A tryptophan sits in a surface loop of this target, followed directly by a tyrosine and two aspartates, so one short stretch offers a binder broad aromatic faces and negative charge side by side. The target is an Xaa-Pro dipeptidyl-peptidase-like domain-containing protein from a bacterium, and the binder is a 75-residue miniprotein. Structures and outcomes alike are computed here, not measured.

Target sequence: MSREDITFQSDGLKLVGHFYKPDHIDPPYPTIVMGGGWCYVKELIQPEYAEHFVKQGIAALAFDYRNLGESEGEPRQHISPWDQIFDIINATTYATTRDDVDTSRIGVWGISYAGGHVFPVGAMDSRHKLLISVVPMVDGWYNTLRANSNVSLRAHWAHIEKDREERFHSGKDGRIAHSAHPHDEPSSWPAPETWPVFKKFKESVAPNHEHWTTVRSAELAMMYDVRPFMQRIIHQPVLMVTSWYDDITMTEHEVPAFNTIPSPRKELVQVGGDASHMSLYDNADHVDIVGKACADFAKKYL
Starting binder sequence: MLTKRERIDRFRRRIIAIVEFNGGGPLDRELRDSALARLDALADSDSDDDEALNAPFDEFQRAYLEDENVRILEP

Here is the predicted structure of the unmutated complex.
């Protein structure tokens, strides 16, 4: 597997990425465009999944979304899911300009937040012939309310409202942690177990990761609902991967949403045992089995 | 590591939240009440067996989802 450093334009911003390709297979390659989750940079998780695609002769493109990592954009760390969806679409456009990409065989892969993003991408951009959704957020309202107690939800809502007013007067976004226990500090996700995993990556392969975002990003996550787009996936093959014990992107909401997809070539895979959301990040056996399932699916249909 | 009590409390919260948030009908409430009773019994036992502790939630979630087309990956 070789890696090429790349850049491409997205709405006037320079984005930075990595293009992974087989060393001993002749181009042009079938290609997967990869979307990362909340506060990701391109070195976080995605190289391990990309390796599975490349072993099957499928190129993979990972990149830093606008405002994150090495990519341009302001305010830093701000996450708009709609901007990220366009960054994926623009990454696909970039891929179609490459001589070594087979433009008739491009798919999209996304994890967590981008596990949901693949559905608007696939519904709106027919260049994506296959969709892979790993532990997706499909309804940010449900995920936010389900993850919080009544007390922590009221505090979260009040924080959003206060920031909305402050932002109106100052023109500046407030900051919020990626995740924390609600009793310790405000965060976008009350899932303190995420930091040890992200910290390990930050201290090794992903030093540009920042474990915070704007308060407005948390507000936008509560507005996020991609289930209408899932209902528009008529023809593309779709793989969705869920973890049985996922408390971050909840299986009881993802599975019913998956069942609404009209495509006859849809597959739902659940990781059993003690699989959680974060085990698909840092448990080597879970990453390996899911990565293989994703690559086998792409090999079959792309 | 979660203690046994913490695991049971986590399962209880998940089961309650699933039914309450999704507007469960009488059958869903029966599934909930059965699973909660099993978790309460486990709380008073000496068992640390992971399969036994997981079973009330696992069976509840399988019945609640009614999913016919899932493929399970075992790590």
């Amino acid at each position: 597997m070789s890696r090429e450093d790349i850049t491409f334009q997205s709405d006037g911003l320079k984005l930075v990425g990595h293009f992974y390709k087989p060393d001993h297979i002749d181009p042009p390659y079938p290609t997967i465009v990869m979307g990362g989750g909340w506060c990701y940079v391109k070195e976080l998780i995605q190289p391990e999944y990309a390796e599975h695609f490349v072993k099957q002769g499928i190129a993979a493109l990972a990149f830093d979304y606008r405002n994150l990592g090495e990519s341009e954009g302001e305010p830093r760390q701000h996450i708009s899911p709609w901007d990220q969806i366009f960054d994926i679409i623009n990454a696909t456009t970039y891929a179609t300009t490459r001589d070594d990409v087979d433009t008739s065989r491009i798919g999209v892969w996304g994890i967590s937040y981008a596990g949901g993003h693949v559905f608007p991408v696939g519904a709106m951009d027919s260049r994506h012939k296959l969709l892979i959704s790993v532990v997706p957020m499909v309804d940010g309202w449900y995920n936010t309310l389900r993850a919080n107690s009544n007390v922590s939800l009221r505090a979260h809502w009040a924080h959003i409202e206060k920031d909305r007013e402050e932002r109106f007067h100052s023109g500046k976004d407030g900051r919020i942690a990626h995740s924390a226990h609600p009793h310790d500090e405000p965060s976008s996700w009350p899932a303190p177990e995420t930091w040890p995993v992200f910290k390990k990556f930050k201290e090794s392969v992903a030093p540009n990761h920042e474990h915070w975002t704007t308060v407005r990003s948390a507000e936008l996550a509560m507005m996020y609902d991609v289930r209408p787009f899932m209902q528009r996936i008529i023809h593309q093959p779709v793989l969705m991967v869920t973890s049985w014990y996922d408390d971050i992107t909840m299986t009881e909401h993802e599975v019913p949403a998956f069942n609404t997809i009209p495509s006859p070539r849809k597959e739902l895979v659940q990781v059993g045992g003690d699989a959680s959301h974060m085990s698909l990040y840092d448990n080597a056996d879970h990453v390996d089995i899911v990565g293989k399932a994703c690559a086998d699916f792409a090999k079959k249909y792309l | 590591m979660l203690t046994k009590r913490e695991r049971i409390d986590r399962f209880r919260r998940r089961i309650i939240a699933i039914v309450e948030f999704n507007g469960g009908g009488p059958l869903d409430r029966e599934l909930r009440d059965s699973a909660l009773a099993r978790l309460d019994a486990l709380a008073d036992s000496d068992s640390d067996d992971d399969e036994a502790l997981n079973a009330p939630f696992d069976e509840f979630q399988r019945a609640y989802l009614e999913d016919e087309n899932v493929r399970i990956l075992e790590p």

Residues numbered up to 75 are the binder's; those from 142 upward are the target's. The loop in question is W244, Y245, D246 and D247. In the starting model, helix 1 of the binder brings R10 and R14 to D247 and F11 to Y245, while F21 lies against Y142. Helix 3 covers W244 and Y245 with N54, F57, D58, Q61 and R62. The C-terminal tail, from V70 to P75, runs beside the target strand L268 to V271. Each candidate below is compared with the working design of that moment.

### Candidate 1: R13Q + R71P

R13, on helix 1, has no lasting contact with the target. R71, in the tail, forms a salt bridge with E267, lies against V269 and shares backbone hydrogen bonds with L268 and Q270.

The pair is predicted to be beneficial, and it becomes the working design. Q13 just reaches R146, and P71 keeps only the backbone hydrogen bond with Q270. Elsewhere, R10 gains a salt bridge with E193. One plausible reason is that losing a positive charge near R146 eases repulsion, but the two mutations are not separated.

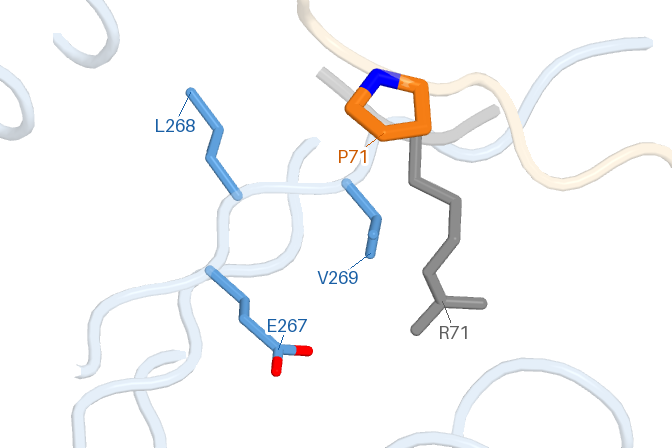
R71P, with target residues E267, L268 and V269; the old side chain is gray, the new one orange and the target's residues blue. Only one of the repeated predictions is pictured each time, with dashes for its possible hydrogen bonds; the description keeps to bonds found in a majority of the models.

### Candidate 2: R10Q + N54F

R10, on helix 1, now forms salt bridges with both E193 and D247. N54, on helix 3, rests against Y245.

This candidate ranks lower, and the working design stands. Q10 has no lasting contact with the target, while F54 still rests against Y245. Glutamine carries no charge, so the loss of both salt bridges is the likelier cause, though N54F could contribute.

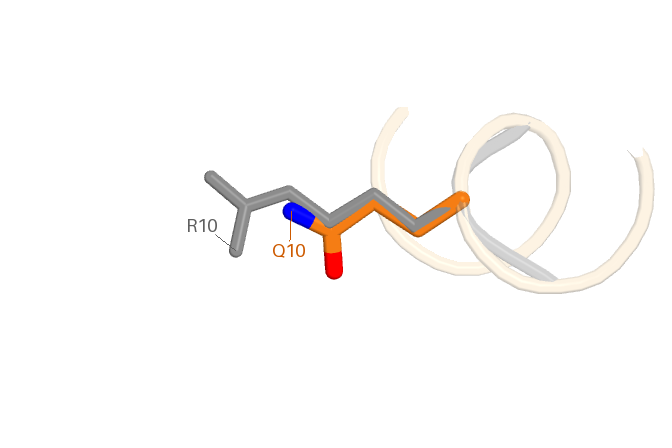
R10Q, with the old binder laid onto the new pose; no target residue is close enough to be drawn.

### Candidate 3: N54Y + D58N + L73I

N54 touches Y245. Its helix 3 neighbor D58 hydrogen-bonds with W244 and Y245 and lies against both. L73, in the tail, sits against V269 and I289 and shares backbone hydrogen bonds with Q270 and G272.

Predicted affinity falls a long way, and the mutations are not carried forward. The model finds no trustworthy placement for any of the three new residues, so there are no contacts from which to explain the drop or to say which mutation causes it.

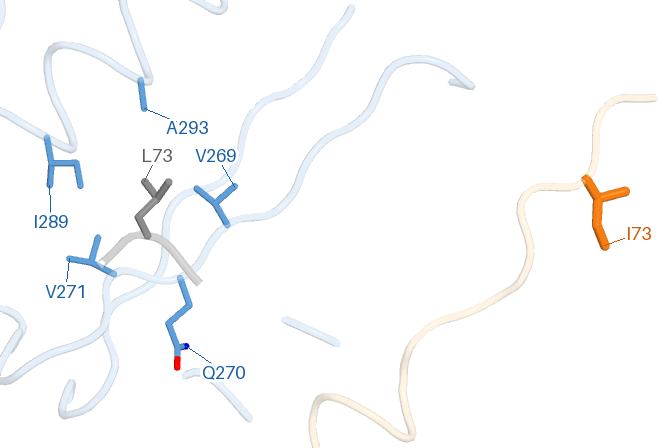
L73I, with the variant laid onto the earlier design's pose and target residues V269, Q270, V271, I289 and A293.

### Candidate 4: F57W + L65I

Both positions are on helix 3. F57 lies against Y245, and L65 fills in against W244 and Q270.

The result is strongly deleterious in the prediction, and the working design is unchanged. W57 still meets Y245, but I65 has no lasting contact with the target, and F11 also comes away from Y245. The lost nonpolar contact at W244 may explain part of the drop; the share due to F57W is unknown.

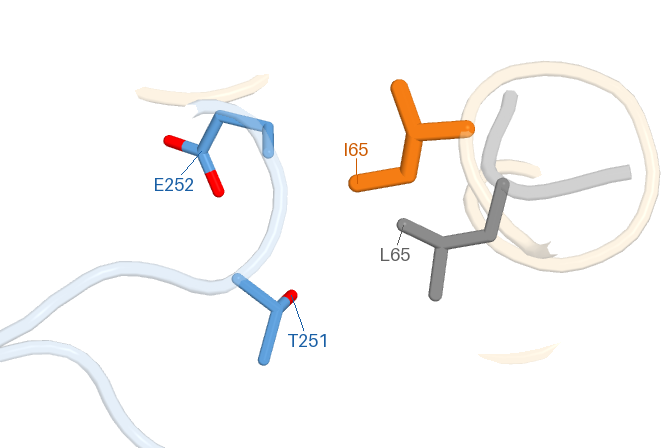
L65I, with the old binder laid onto the new pose and target residues T251 and E252.

### Candidate 5: R10K

This mutation tests position 10 alone. R10 still bridges E193 and D247, and lysine would keep the positive charge.

The modelled interaction gets weaker, and R10 stays. K10 holds its salt bridge with D247 but not the one with E193. Charge alone therefore seems insufficient here; arginine's larger charged group may be better suited to serving two acids at once.

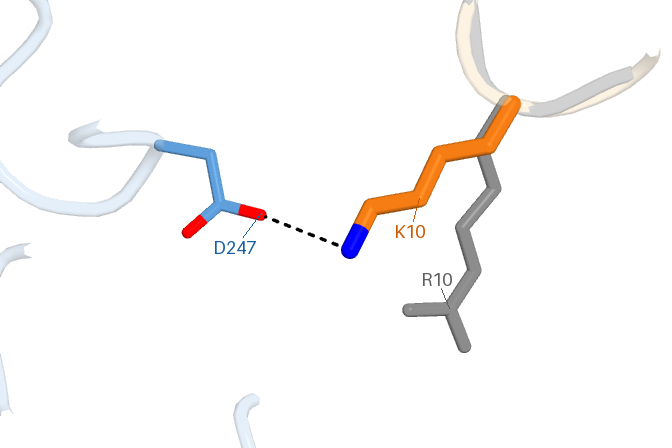
R10K, with the old binder laid onto the new pose and target residue D247.

### Candidate 6: Q61V + P71W

The side chain of Q61, on helix 3, hydrogen-bonds the backbone of W244 and lies against that residue. P71 contributes its backbone hydrogen bond with Q270.

The candidate comes out far behind in the prediction and is set aside. Neither V61 nor W71 has a placement the model can support, so the contacts do not explain the result. Valine cannot replace the side-chain hydrogen bond, and tryptophan is much bulkier than proline, but either could be at fault.

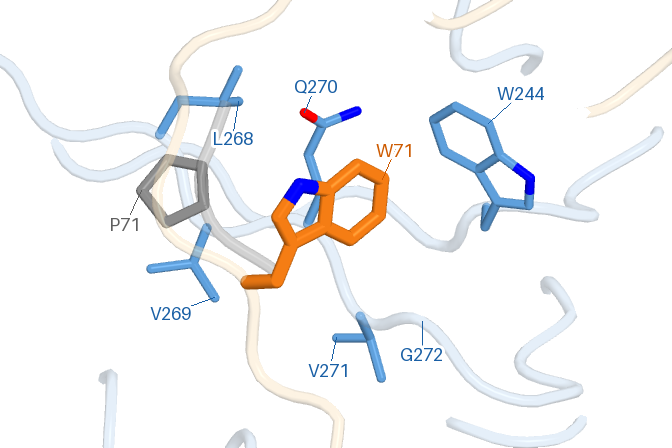
P71W, with target residues W244, L268, V269, Q270, V271 and G272.

### Candidate 7: E68Q

E68, near the end of helix 3, lies against V255 and hydrogen-bonds with N259. The mutation removes its negative charge and changes little in size.

It is predicted to be beneficial on its own, and Q68 joins the working design. Q68 stays against V255, though the hydrogen bond with N259 is absent from this model. R14 gains a salt bridge with D247. E68 has no salt bridge with the target, so its charge may simply have been a cost.

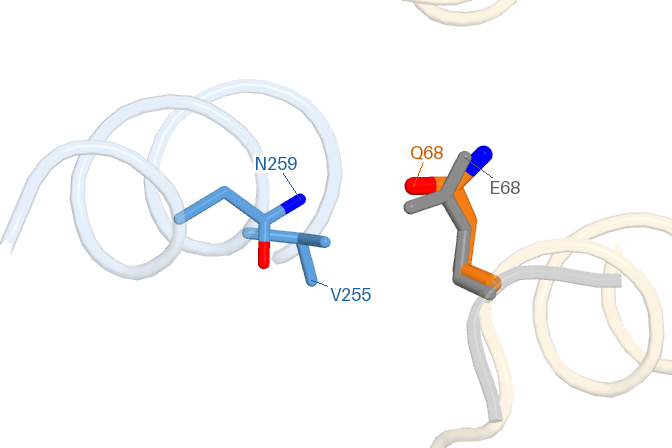
E68Q, with target residues V255 and N259.

### Candidate 8: R14E + F21W

R14, on helix 1, is heavily engaged: its side chain hydrogen-bonds the backbone of W244 and D246, forms salt bridges with D247 and E252, and lies against M250 and E252. F21, further along the helix, rests on Y142.

This candidate ranks much lower, and both original residues stay. E14 now sits near E252, negative beside negative, and W21 meets H253 instead of Y142. Repulsion at position 14 is a likely cause, with F21W an untested partner in the loss.

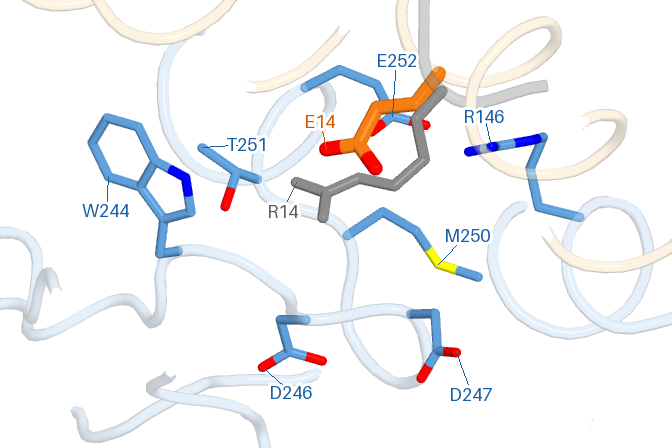
R14E, with target residues R146, W244, D246, D247, M250, T251 and E252.

### Candidate 9: E6Y + P71F

E6, near the start of helix 1, hydrogen-bonds with H181. P71 again offers its backbone hydrogen bond with Q270.

The pair is predicted to be deleterious, so the working design holds. Y6 has no lasting contact with the target. F71 keeps the Q270 hydrogen bond and adds contact with V269, yet R10 loses its salt bridges with E193 and D247. Those lost charge pairs may outweigh the new nonpolar contact.

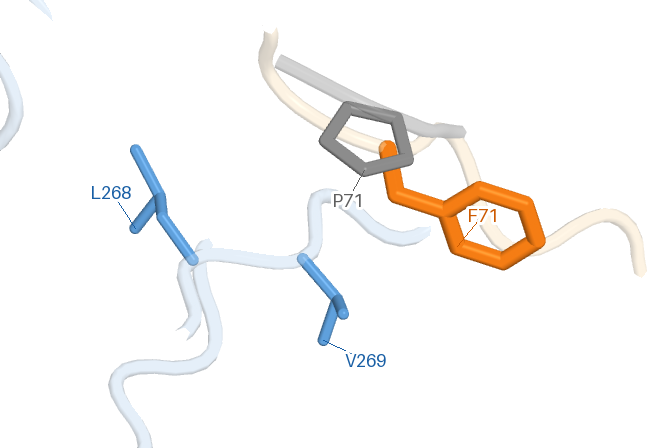
P71F, with target residues L268 and V269.

### Candidate 10: E6L + R14V

E6 still holds H181, and R14 still has its hydrogen bonds and salt bridges around W244, D246, D247 and E252.

Predicted affinity falls, and neither mutation is kept. L6 finds no lasting partner, and V14 retains only contact with E252. Valine can form neither salt bridges nor side-chain hydrogen bonds, which fits the loss, although E6L also gives up a polar contact.

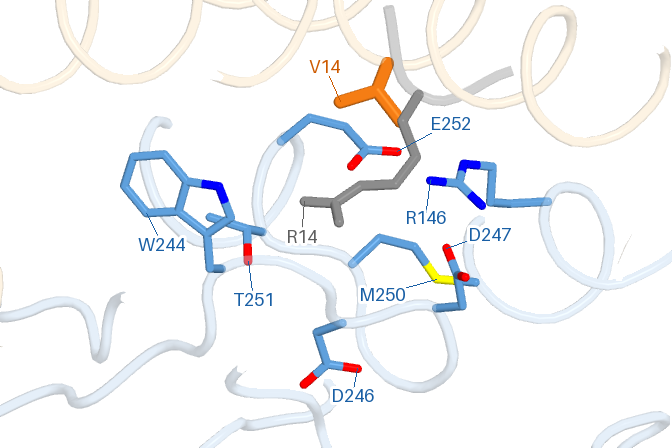
R14V, with target residues R146, W244, D246, D247, M250, T251 and E252.

### Candidate 11: F21M + Q68L

F21 rests on Y142, and Q68 lies against V255.

The candidate falls far behind the working design, which remains in place. M21 makes only fleeting contact with Y142, E252 and H253, and L68 is similarly loose at V255. Methionine lacks an aromatic ring to set against Y142, which may matter, but the two positions change together.

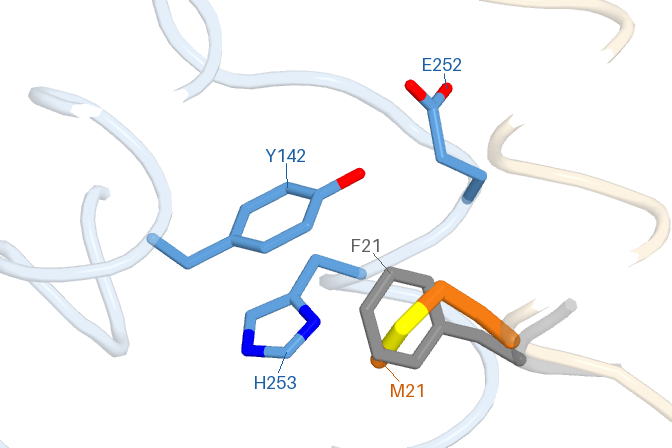
F21M, with target residues Y142, E252 and H253.

### Candidate 12: A17G + Q61L + V70I

A17, on helix 1, only grazes Y142 and E252. Q61 hydrogen-bonds with Q270 and the backbone of W244 while lying against W244. V70, at the start of the tail, sits against L268 and V269.

This trio comes out ahead in the prediction and becomes the working design. L61 gives up the hydrogen bonds but keeps its contact with W244. I70 adds V255 to its partners, and G17 grazes only E252. Greater nonpolar contact may be the benefit, though no single mutation can claim it.

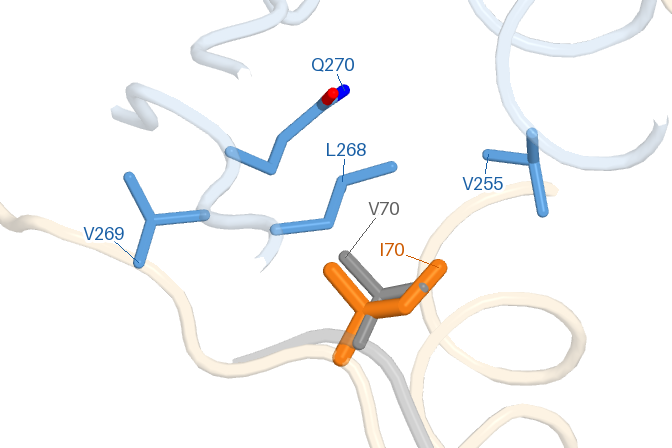
V70I, with target residues V255, L268, V269 and Q270.

### Candidate 13: F21N + F60V

F21 now lies against Y142 and H253. F60, on helix 3, has no lasting contact with the target.

The modelled interaction gets stronger, and both mutations are carried forward. N21 hydrogen-bonds with Y142 and still lies against it; V60, like F60, touches nothing on the target. Elsewhere, E20 gains a salt bridge with R146. A polar side chain beside the tyrosine may help, but F60V could also matter in ways the contacts do not show.

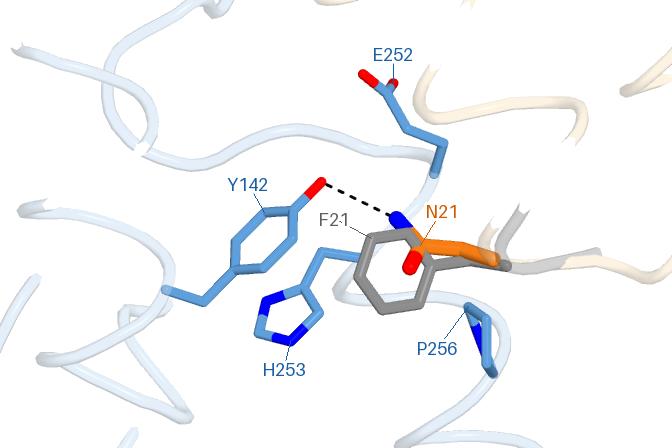
F21N, with target residues Y142, E252, H253 and P256.

### Candidate 14: R10K + I16R + N22S

All three positions are on helix 1. R10 forms salt bridges with E193 and D247, and its side chain hydrogen-bonds the backbone of P190. I16 has no lasting target contact. N22 hydrogen-bonds the backbone of E252.

The prediction is essentially neutral, and the working design stays as it is. K10 lies against D247 and hydrogen-bonds the backbone of R146, but its salt bridges are gone. R16 and S22 have no lasting contacts. R14 regains a salt bridge with D247, which may offset some of the loss.

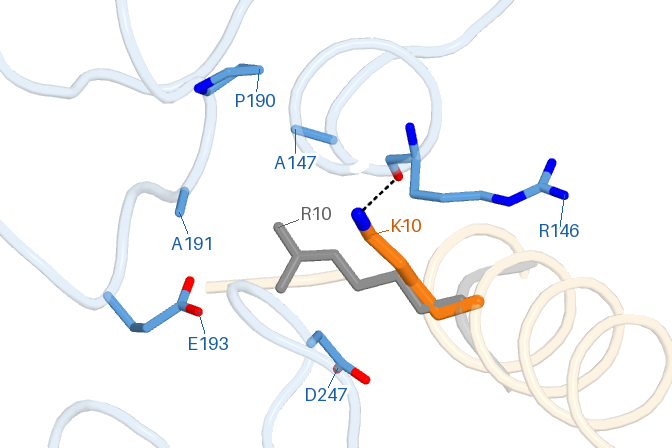
R10K, with target residues R146, A147, P190, A191, E193 and D247.

### Candidate 15: N54R

N54 lies against Y245 from helix 3. Arginine is longer and positively charged.

The two designs rank about level, so N54 remains. R54 also lies against Y245. At the far end of the interface, L2 meets P192 and E6 switches from H181 to H183, while R10 loses its salt bridge with E193. These gains and losses may roughly cancel.

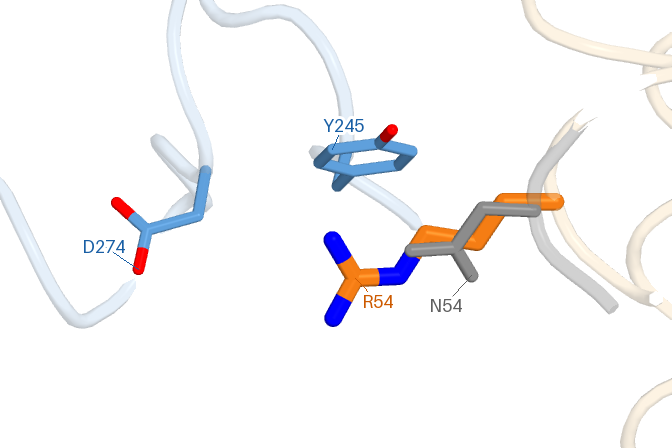
N54R, with target residues Y245 and D274.

### The final design

The best design overall is the one set by F21N + F60V, which also carries R13Q, R71P, E68Q, A17G, Q61L and V70I. It is predicted to rank far above the starting binder.

Final binder sequence: MLTKRERIDRFRQRIIGIVENNGGGPLDRELRDSALARLDALADSDSDDDEALNAPFDEVLRAYLEDQNIPILEP

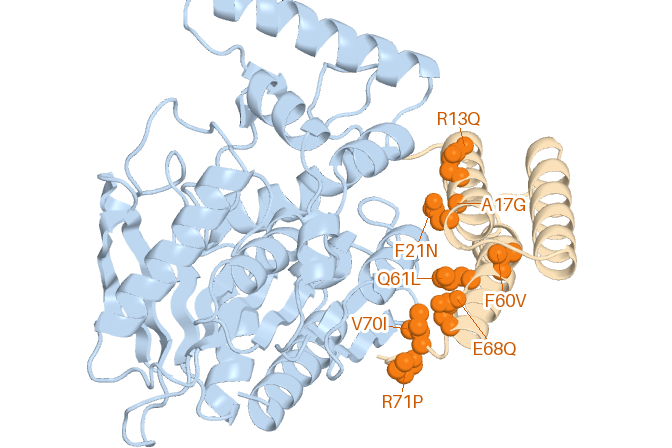
The whole final complex, with the target pale blue, the binder pale orange and the side chains that differ from the start shown as orange spheres.

### What this target wants from a binder

The predictions favor positive charge on helix 1 facing D247, E193 and E252. Arginine is the safest choice at position 10: lysine alone ranks lower in an early background, though it is neutral alongside two other mutations later. Position 14 also favors arginine, since glutamate and valine both fall behind, each with a partner mutation. Near R146, an uncharged Q13 and an acidic E20 fit the final model.

On helix 3, W244 and Y245 favor aromatic and nonpolar cover from F57, L61 and L65, with D58 adding hydrogen bonds. Leucine at 61 is supported only as part of a group, and valine there fails in company. Position 54 looks tolerant, as arginine alone changes little. At 68, neutral glutamine is the clearest single gain, while leucine does badly alongside F21M.

Beside Y142, asparagine at 21 is favored, with the caveat that it arrives with F60V; methionine and tryptophan fare badly in combinations. In the tail, the models favor nonpolar I70 and L73 with a compact P71, since bulky aromatics at 71 rank lower, though never tested alone. Above all, avoid negative charge facing the acidic loop, and be wary of giving up H181 by replacing E6.